# Nanobody design against an NYN domain-containing protein

The target is an NYN domain-containing protein from Brucellaceae.

Target sequence: MPSTFHTQKCCVLLDGNYVDRLSRHLRFDFIQFQEFMNRRYLVSNYIYYSTVPYSDDEFPKRRLLDWLSYNGFIVREKFESRHQHRNRLDSSSDLSLDIAVCALETCDHLDGILFVTNDTDMLAAISELQRRSKWVALAGELGRSEIGISEDLRRAADLCLPIDAIFNDGLRERSPDPVAG

Starting nanobody, numbered sequentially along the chain: QVQLQESGGGLVQAGGSLRLSCAASGNTFSVFDMGWYRQAPGKERELVASILVSGIINYADSVKGRFTISRDNAKNTVYLQMNSLKPEDTAVYYCAAAIPAGPYQTTFREEDVVYWGQGTQVTVSS

Predicted complex (target, then binder):
Amino acid sequence: MPSTFHTQKCCVLLDGNYVDRLSRHLRFDFIQFQEFMNRRYLVSNYIYYSTVPYSDDEFPKRRLLDWLSYNGFIVREKFESRHQHRNRLDSSSDLSLDIAVCALETCDHLDGILFVTNDTDMLAAISELQRRSKWVALAGELGRSEIGISEDLRRAADLCLPIDAIFNDGLRERSPDPVAG
Amino acid sequence: QVQLQESGGGLVQAGGSLRLSCAASGNTFSVFDMGWYRQAPGKERELVASILVSGIINYADSVKGRFTISRDNAKNTVYLQMNSLKPEDTAVYYCAAAIPAGPYQTTFREEDVVYWGQGTQVTVSS
């Protein structure tokens, strides 16, 4: 009987606006994240959703998106309209609907879906995936902060992965060893 | 961000009891699988007891019936009650927190550990 870890097939969907907000508080290491997930699951796809300004002449994130597409991520871009940009103080656009549709379109061949998001608009998608017998995991900040995953989302998901724990030195510090070997 | 601090170790006569505590800082304790490990000098570290997010508990055969693991998520603390202690229980005991690999997991996995405590010495004299 396999341990069942590498037999669980899933798709990882990242809300790039949320990842940007996380990146203000921690270093989001995309390779380390893939390594963590690949040890645990058969990940079919890593799909990164990003807003892109109407004009990309001054889009510094373009380099990151290019890097992601060469490093195992499917990058999906949502262009902001000029009207939408003028009407918002930040340049963010809501990616949750696009991410939810992607999850529902792809889930039939998967055991579960992992979202990197804190958007409570995902609650309906979580419920529908679970009704289809797919487990749902959320990865993100779990502390009590503006970028934190709300208690409503934490209660709804089957599993919560504290994103800072993923990056908190599984690679930096070894487990303590007593000297007497 | 979580820091783990063990307490409750010490010197005890064979047949005695100790209760170890592992306090976690932060407010995300409830999402981790928790385990107690021990390491005696010259020996490999071994998992002694674990309690998963799901509530599943496992014990090493050498401590089954004598040790009891429990957790209090409101206090961010996991406990190991050690009864009927033997000299071979002498070791440094470590608390470990792991991110669960999936919702149907039944065993604690060392490769998933993301936080380790500093350890507390337990010495059982004959």

All structures and outcomes here are model predictions, not laboratory measurements.

## CDR3 and the target surface around Arg40 and Leu159

The first variant, N27Q/P100T/Y104R/Y115F, is inferior by the score to the starting design. Binder Gln27 gains a hydrogen bond to target Asp164, and Thr100 a backbone bond to target Tyr41. But the pose shifts, and binder Asp112 loses its salt bridge to target Arg40, which may outweigh those gains.

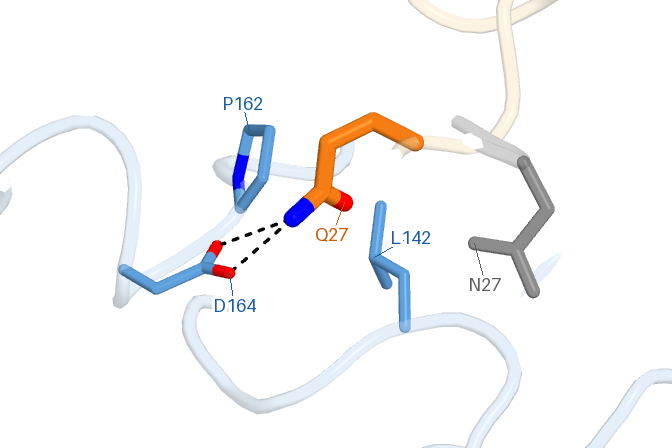
N27Q near target Leu142, Pro162 and Asp164, with the old binder laid onto the new pose; old side chains are gray, new ones orange and target residues blue. Here and below, any dashes link polar atoms that lie close in one sampled model; the description keeps to bonds found in a majority of the models.

P100R/Y104R, also made from the start, is expected to help and becomes the running best. Binder position 100 trades contact with target Leu159 for a backbone hydrogen bond to Arg40; unlike proline, arginine has a backbone NH to offer. Position 104 goes from grazing target Trp135 to grazing Ser3, while binder Pro103 gains contact with Asp158. Neither swap can take sole credit.

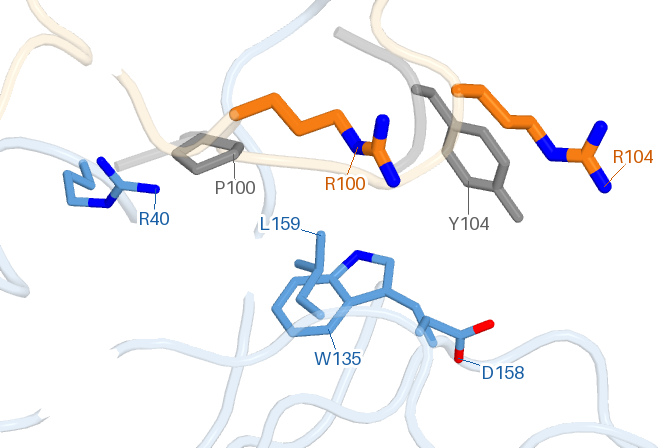
P100R/Y104R with target Arg40, Trp135, Asp158 and Leu159.

S30R/A101P/E110D/V114I is far inferior by the score, and the model cannot place it reliably. In the running best, binder Ala101 touches target Phe5 and bonds to Tyr41 through its backbone, and Val114 rests against Phe36. Positions 30 and 110 contribute little contact. With no dependable new contacts to inspect, the cause stays open.

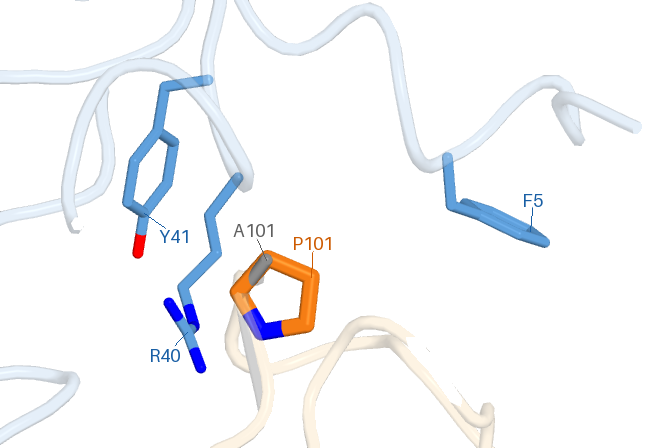
A101P with target Phe5, Arg40 and Tyr41.

R100E/P103M/Q105F/T106Y is expected to hurt badly, again leaving the binding mode unresolved. It replaces binder Pro103, which sits against target Trp135, Asp158 and Leu159, and Gln105, which touches Phe5. Losing the rigid ring could loosen the loop, and Glu100 brings a negative charge near target Asp158.

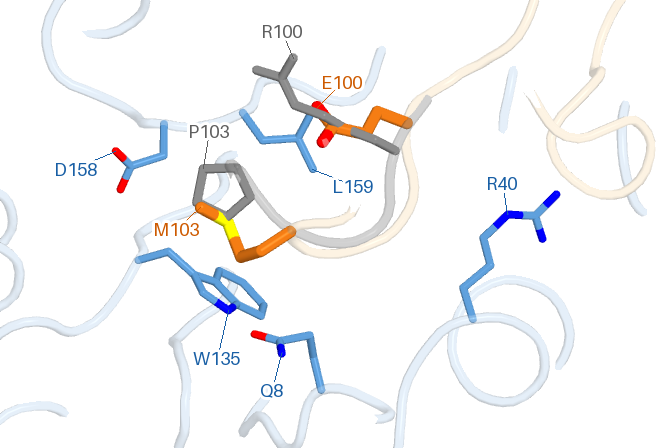
R100E/P103M with target Gln8, Arg40, Trp135, Asp158 and Leu159.

## CDR1, CDR3 and the target's Pro162 and N-terminal patches

With T28S/G102I/R109L/Y115F, the design is superior by the score, and all four swaps carry forward. Binder Ser28 keeps target Leu142 and adds Pro162, while Ile102 makes a real contact with Gln8 where glycine only brushed it. Phe115 meets target Ala165 and Asn168 just as tyrosine did, and Leu109 gives up arginine's contact with Phe5. The added contacts at 28 and 102 plausibly supply the gain.

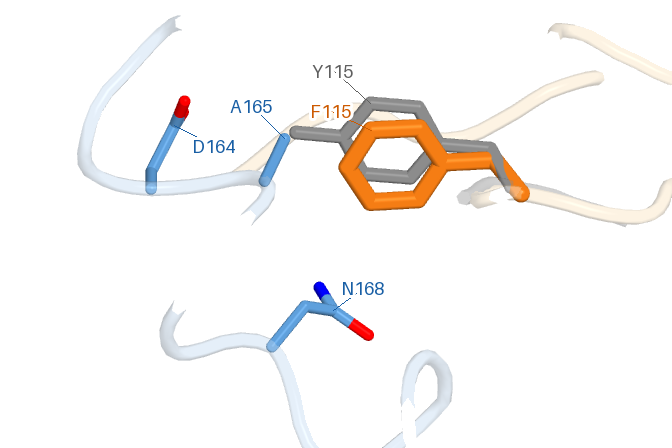
Y115F with target Asp164, Ala165 and Asn168.

A101P/E111A is expected to hurt relative to this new running best. Binder Pro101 keeps the backbone bond to target Tyr41 and exchanges Phe5 for His6 and Arg40, so proline can be accommodated here. Ala111 loses glutamate's hydrogen bond to target Ser3 and its contact with Phe5. A looser hold on the target's N-terminus is a possible explanation.

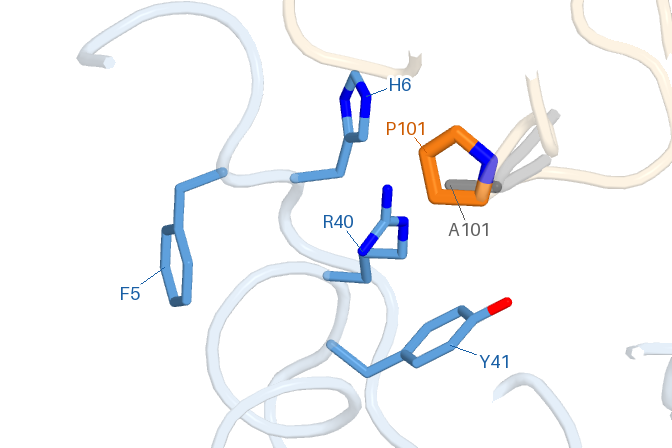
A101P with target Phe5, His6, Arg40 and Tyr41.

By the score, R100M/P103A is far inferior, with no trustworthy pose. Binder Arg100 had bonded to target Arg40 through its backbone and leaned on Leu159. Methionine could in principle do both, but lacks the positive charge. Alanine at 103 offers less rigidity and less surface for target Trp135 and Leu159. Either change could be responsible.

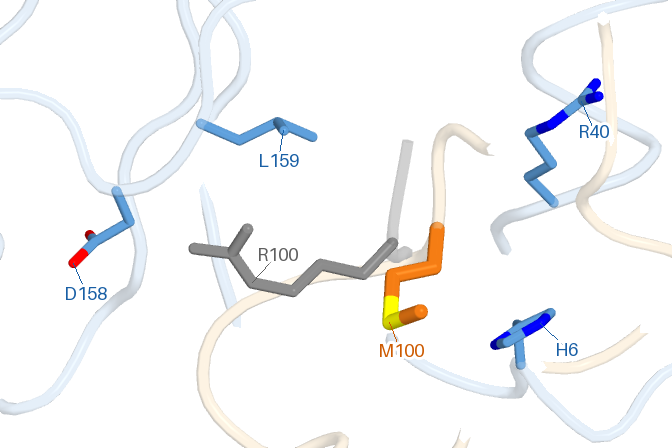
R100M with target His6, Arg40, Asp158 and Leu159.

F32T/I99G/I102L/E111H is expected to hurt greatly and cannot be positioned with confidence. Binder Phe32 had covered target Pro162, and Ile99 had lain against Leu161 and Pro162. Threonine and glycine remove much of that nonpolar surface, a likely cost, although the residues contacting target Gln8 and Ser3 change too.

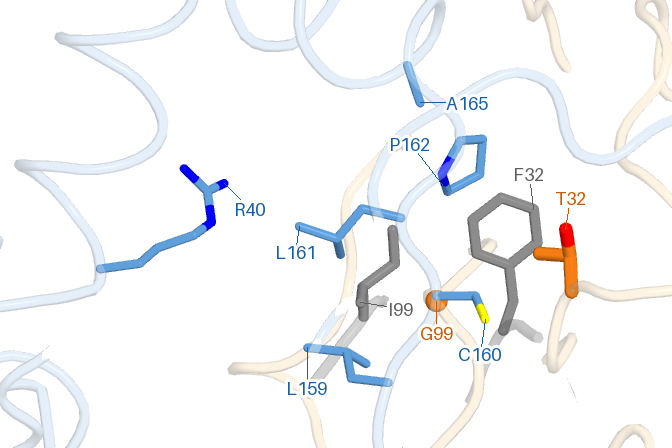
I99G/F32T with target Arg40, Leu159, Cys160, Leu161, Pro162 and Ala165.

Next comes F32V/L109Q/E110Y/E111F, which is inferior by the score. Binder Val32 no longer reaches target Pro162, and Gln109, like leucine, finds no stable partner. Both new aromatics settle against target Pro178, but position 111 lets go of Ser3 and Phe5. Contact with the C-terminal tail apparently does not repay these losses.

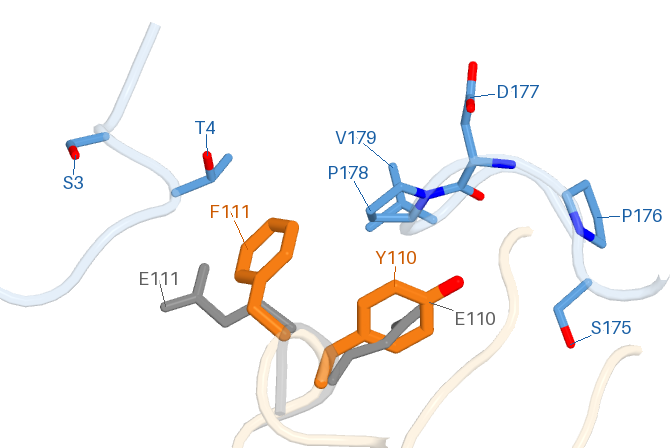
E111F/E110Y with target Ser3, Thr4 and Ser175 through Val179.

V31A/I102Q/L109Y/E111D is expected to help, and it takes over as the running best in a shifted pose. Binder Gln102 keeps target Gln8, adds Thr4 and hydrogen-bonds to Thr7, an amide well suited to these polar neighbors. Tyr109 lays its broad side chain against target Met1, Pro2 and Thr4, where leucine had no steady contact.

These gains seem to outweigh the costs: binder Ala31 keeps target Pro162 but loses Leu142, and the shorter Asp111 loses the bond to Ser3. The backbone bond to target Tyr41 passes from binder Ala101 to Arg100.

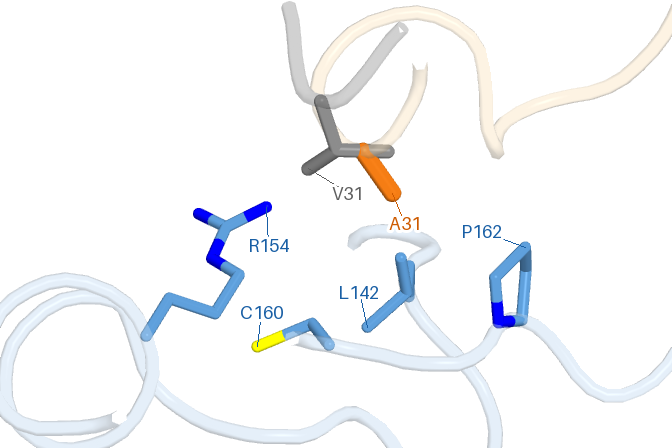
V31A with target Leu142, Arg154, Cys160 and Pro162.

## The contacts around target Trp135, Asp158 and Pro162

N27S/F32H/R104Q/D111E proves far inferior by the score, and its placement is uncertain. In the running best, binder Arg104 now lies against target Trp135 and forms a salt bridge with Asp158, which neutral glutamine cannot reproduce. His32 also puts a more polar ring where phenylalanine met target Pro162. Glu111 was present in earlier running bests, making it a less obvious suspect.

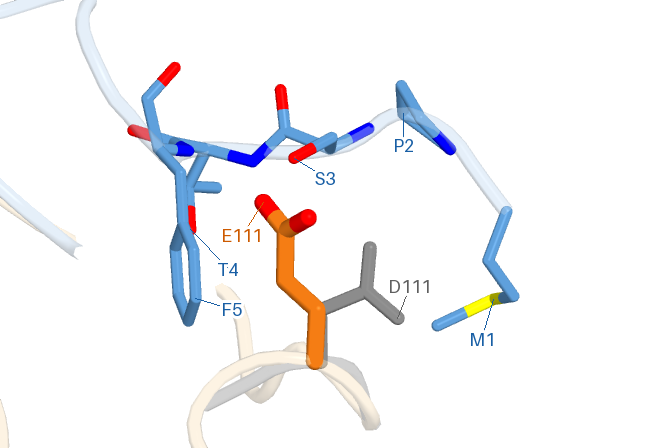
D111E with target Met1 through Phe5, the variant laid onto the earlier design's pose.

For N27S/A31L/I99K/A101G, the expectation is that it hurts severely, and no reliable complex emerges. Binder Ile99 had nestled among target Phe36, Leu159 and Leu161, an unwelcoming place for lysine's charge, especially beside Arg40. Gly101 also removes the methyl group of a residue touching target Thr4 and Phe5. The individual effects cannot be separated.

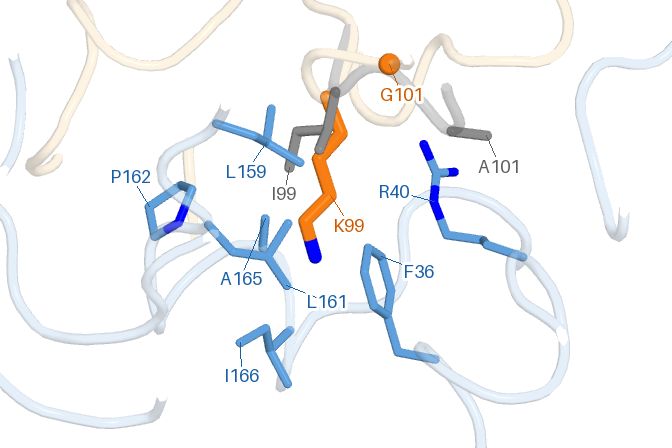
I99K/A101G with target Phe36, Arg40, Leu159, Leu161, Pro162, Ala165 and Ile166, the variant laid onto the earlier design's pose.

P103N/Y109L is far inferior by the score. Binder Asn103 touches only target Asp158, whereas proline fitted against Tyr41, Trp135 and Leu159. Leu109 drops tyrosine's hold on the N-terminus, and binder Arg100 loses its bond to target Tyr41. Leucine served in an earlier running best, which points tentatively to the proline, though the pose has since changed.

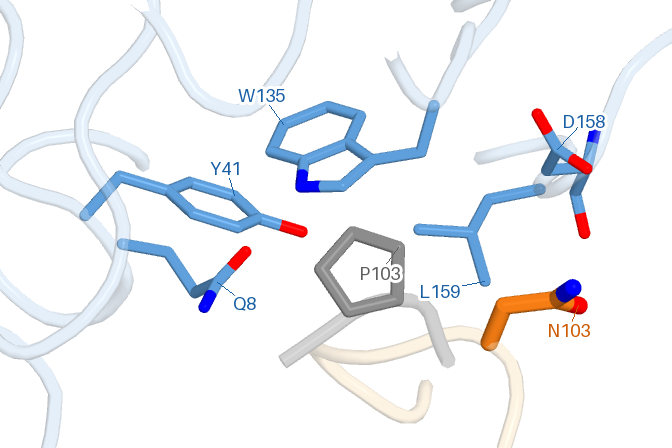
P103N with target Gln8, Tyr41, Trp135, Asp158 and Leu159.

N27T/R104K is expected to hurt substantially. Binder Thr27 only skims target Gly143, which asparagine had contacted. Lys104 keeps the positive charge yet holds neither target Trp135 nor Asp158. Charge alone therefore seems insufficient: arginine's flat guanidinium group can lie against a ring while pairing with a carboxylate.

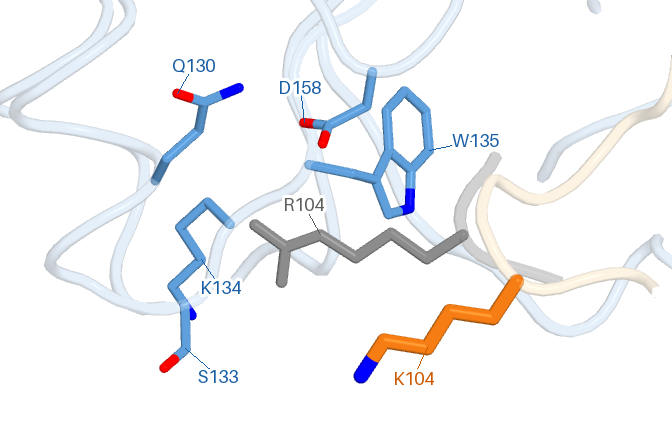
R104K with target Gln130, Ser133, Lys134, Trp135 and Asp158.

The score rates R100I/F108M far inferior. Binder Arg100 had bonded to target Tyr41 and to the backbone of Asp158 while resting on Leu159; isoleucine merely grazes Leu159. Neighboring Ile99 also loses its backbone bond to target Arg40. Since position 108 has almost no contact before or after, the swap at 100 is the likelier cause.

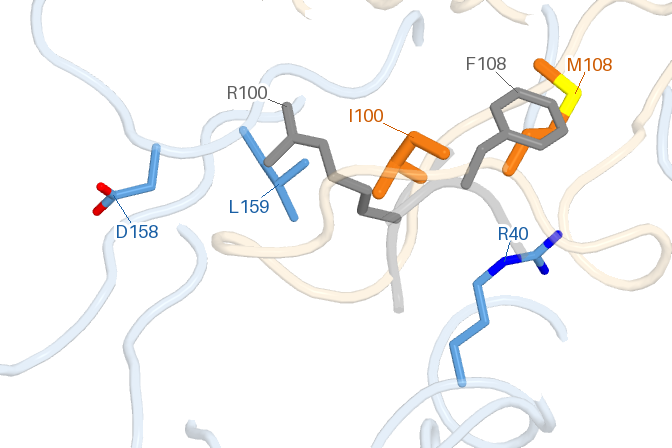
R100I/F108M with target Arg40, Asp158 and Leu159.

S28R/D111T is expected to hurt heavily, and the model finds no convincing placement. Arginine may be too bulky where binder Ser28 fits against target Pro162. Asp111 had only glancing contacts with the target's N-terminus and Arg40, so the contacts do not explain any effect of that swap.

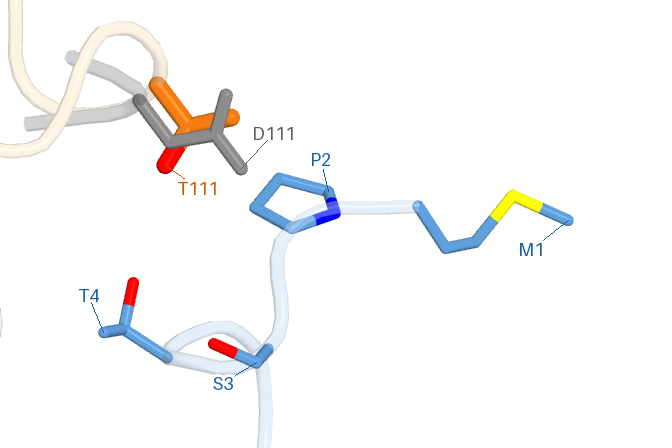
D111T with target Met1, Pro2, Ser3 and Thr4.

## The whole interface

The best design overall is the V31A/I102Q/L109Y/E111D variant, which differs from the start by T28S/V31A/P100R/G102Q/Y104R/R109Y/E111D/Y115F. It is far superior to the start by the score, and its predicted interface is confident.

Final sequence: QVQLQESGGGLVQAGGSLRLSCAASGNSFSAFDMGWYRQAPGKERELVASILVSGIINYADSVKGRFTISRDNAKNTVYLQMNSLKPEDTAVYYCAAAIRAQPRQTTFYEDDVVFWGQGTQVTVSS

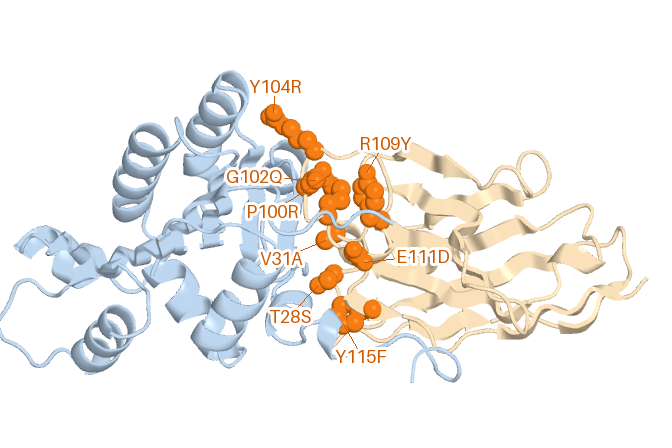
The final complex, with the target pale blue, the binder pale orange and side chains that differ from the start as orange spheres.

The predictions favor a binder whose CDR3 carries the interface, with the caveat that no swap was tested alone. Position 99 calls for a nonpolar side chain such as isoleucine against target Phe36, Leu159 and Leu161. Arginine at 100 bonds to target Tyr41 and the Asp158 backbone, proline at 103 fits against Tyr41, Trp135 and Leu159, and arginine at 104 joins Trp135 contact to a salt bridge with Asp158.

Toward the target's N-terminus, the models prefer binder Ala101, a hydrogen-bonding Gln102 and an aromatic Tyr109. Over target Pro162, they favor Phe32 alongside small residues at 28 and 31.

They argue against charge or glycine at binder position 99, replacing Pro103 or either arginine (even with lysine at 104), shrinking Phe32, and giving up these contacts to reach the target's C-terminal tail.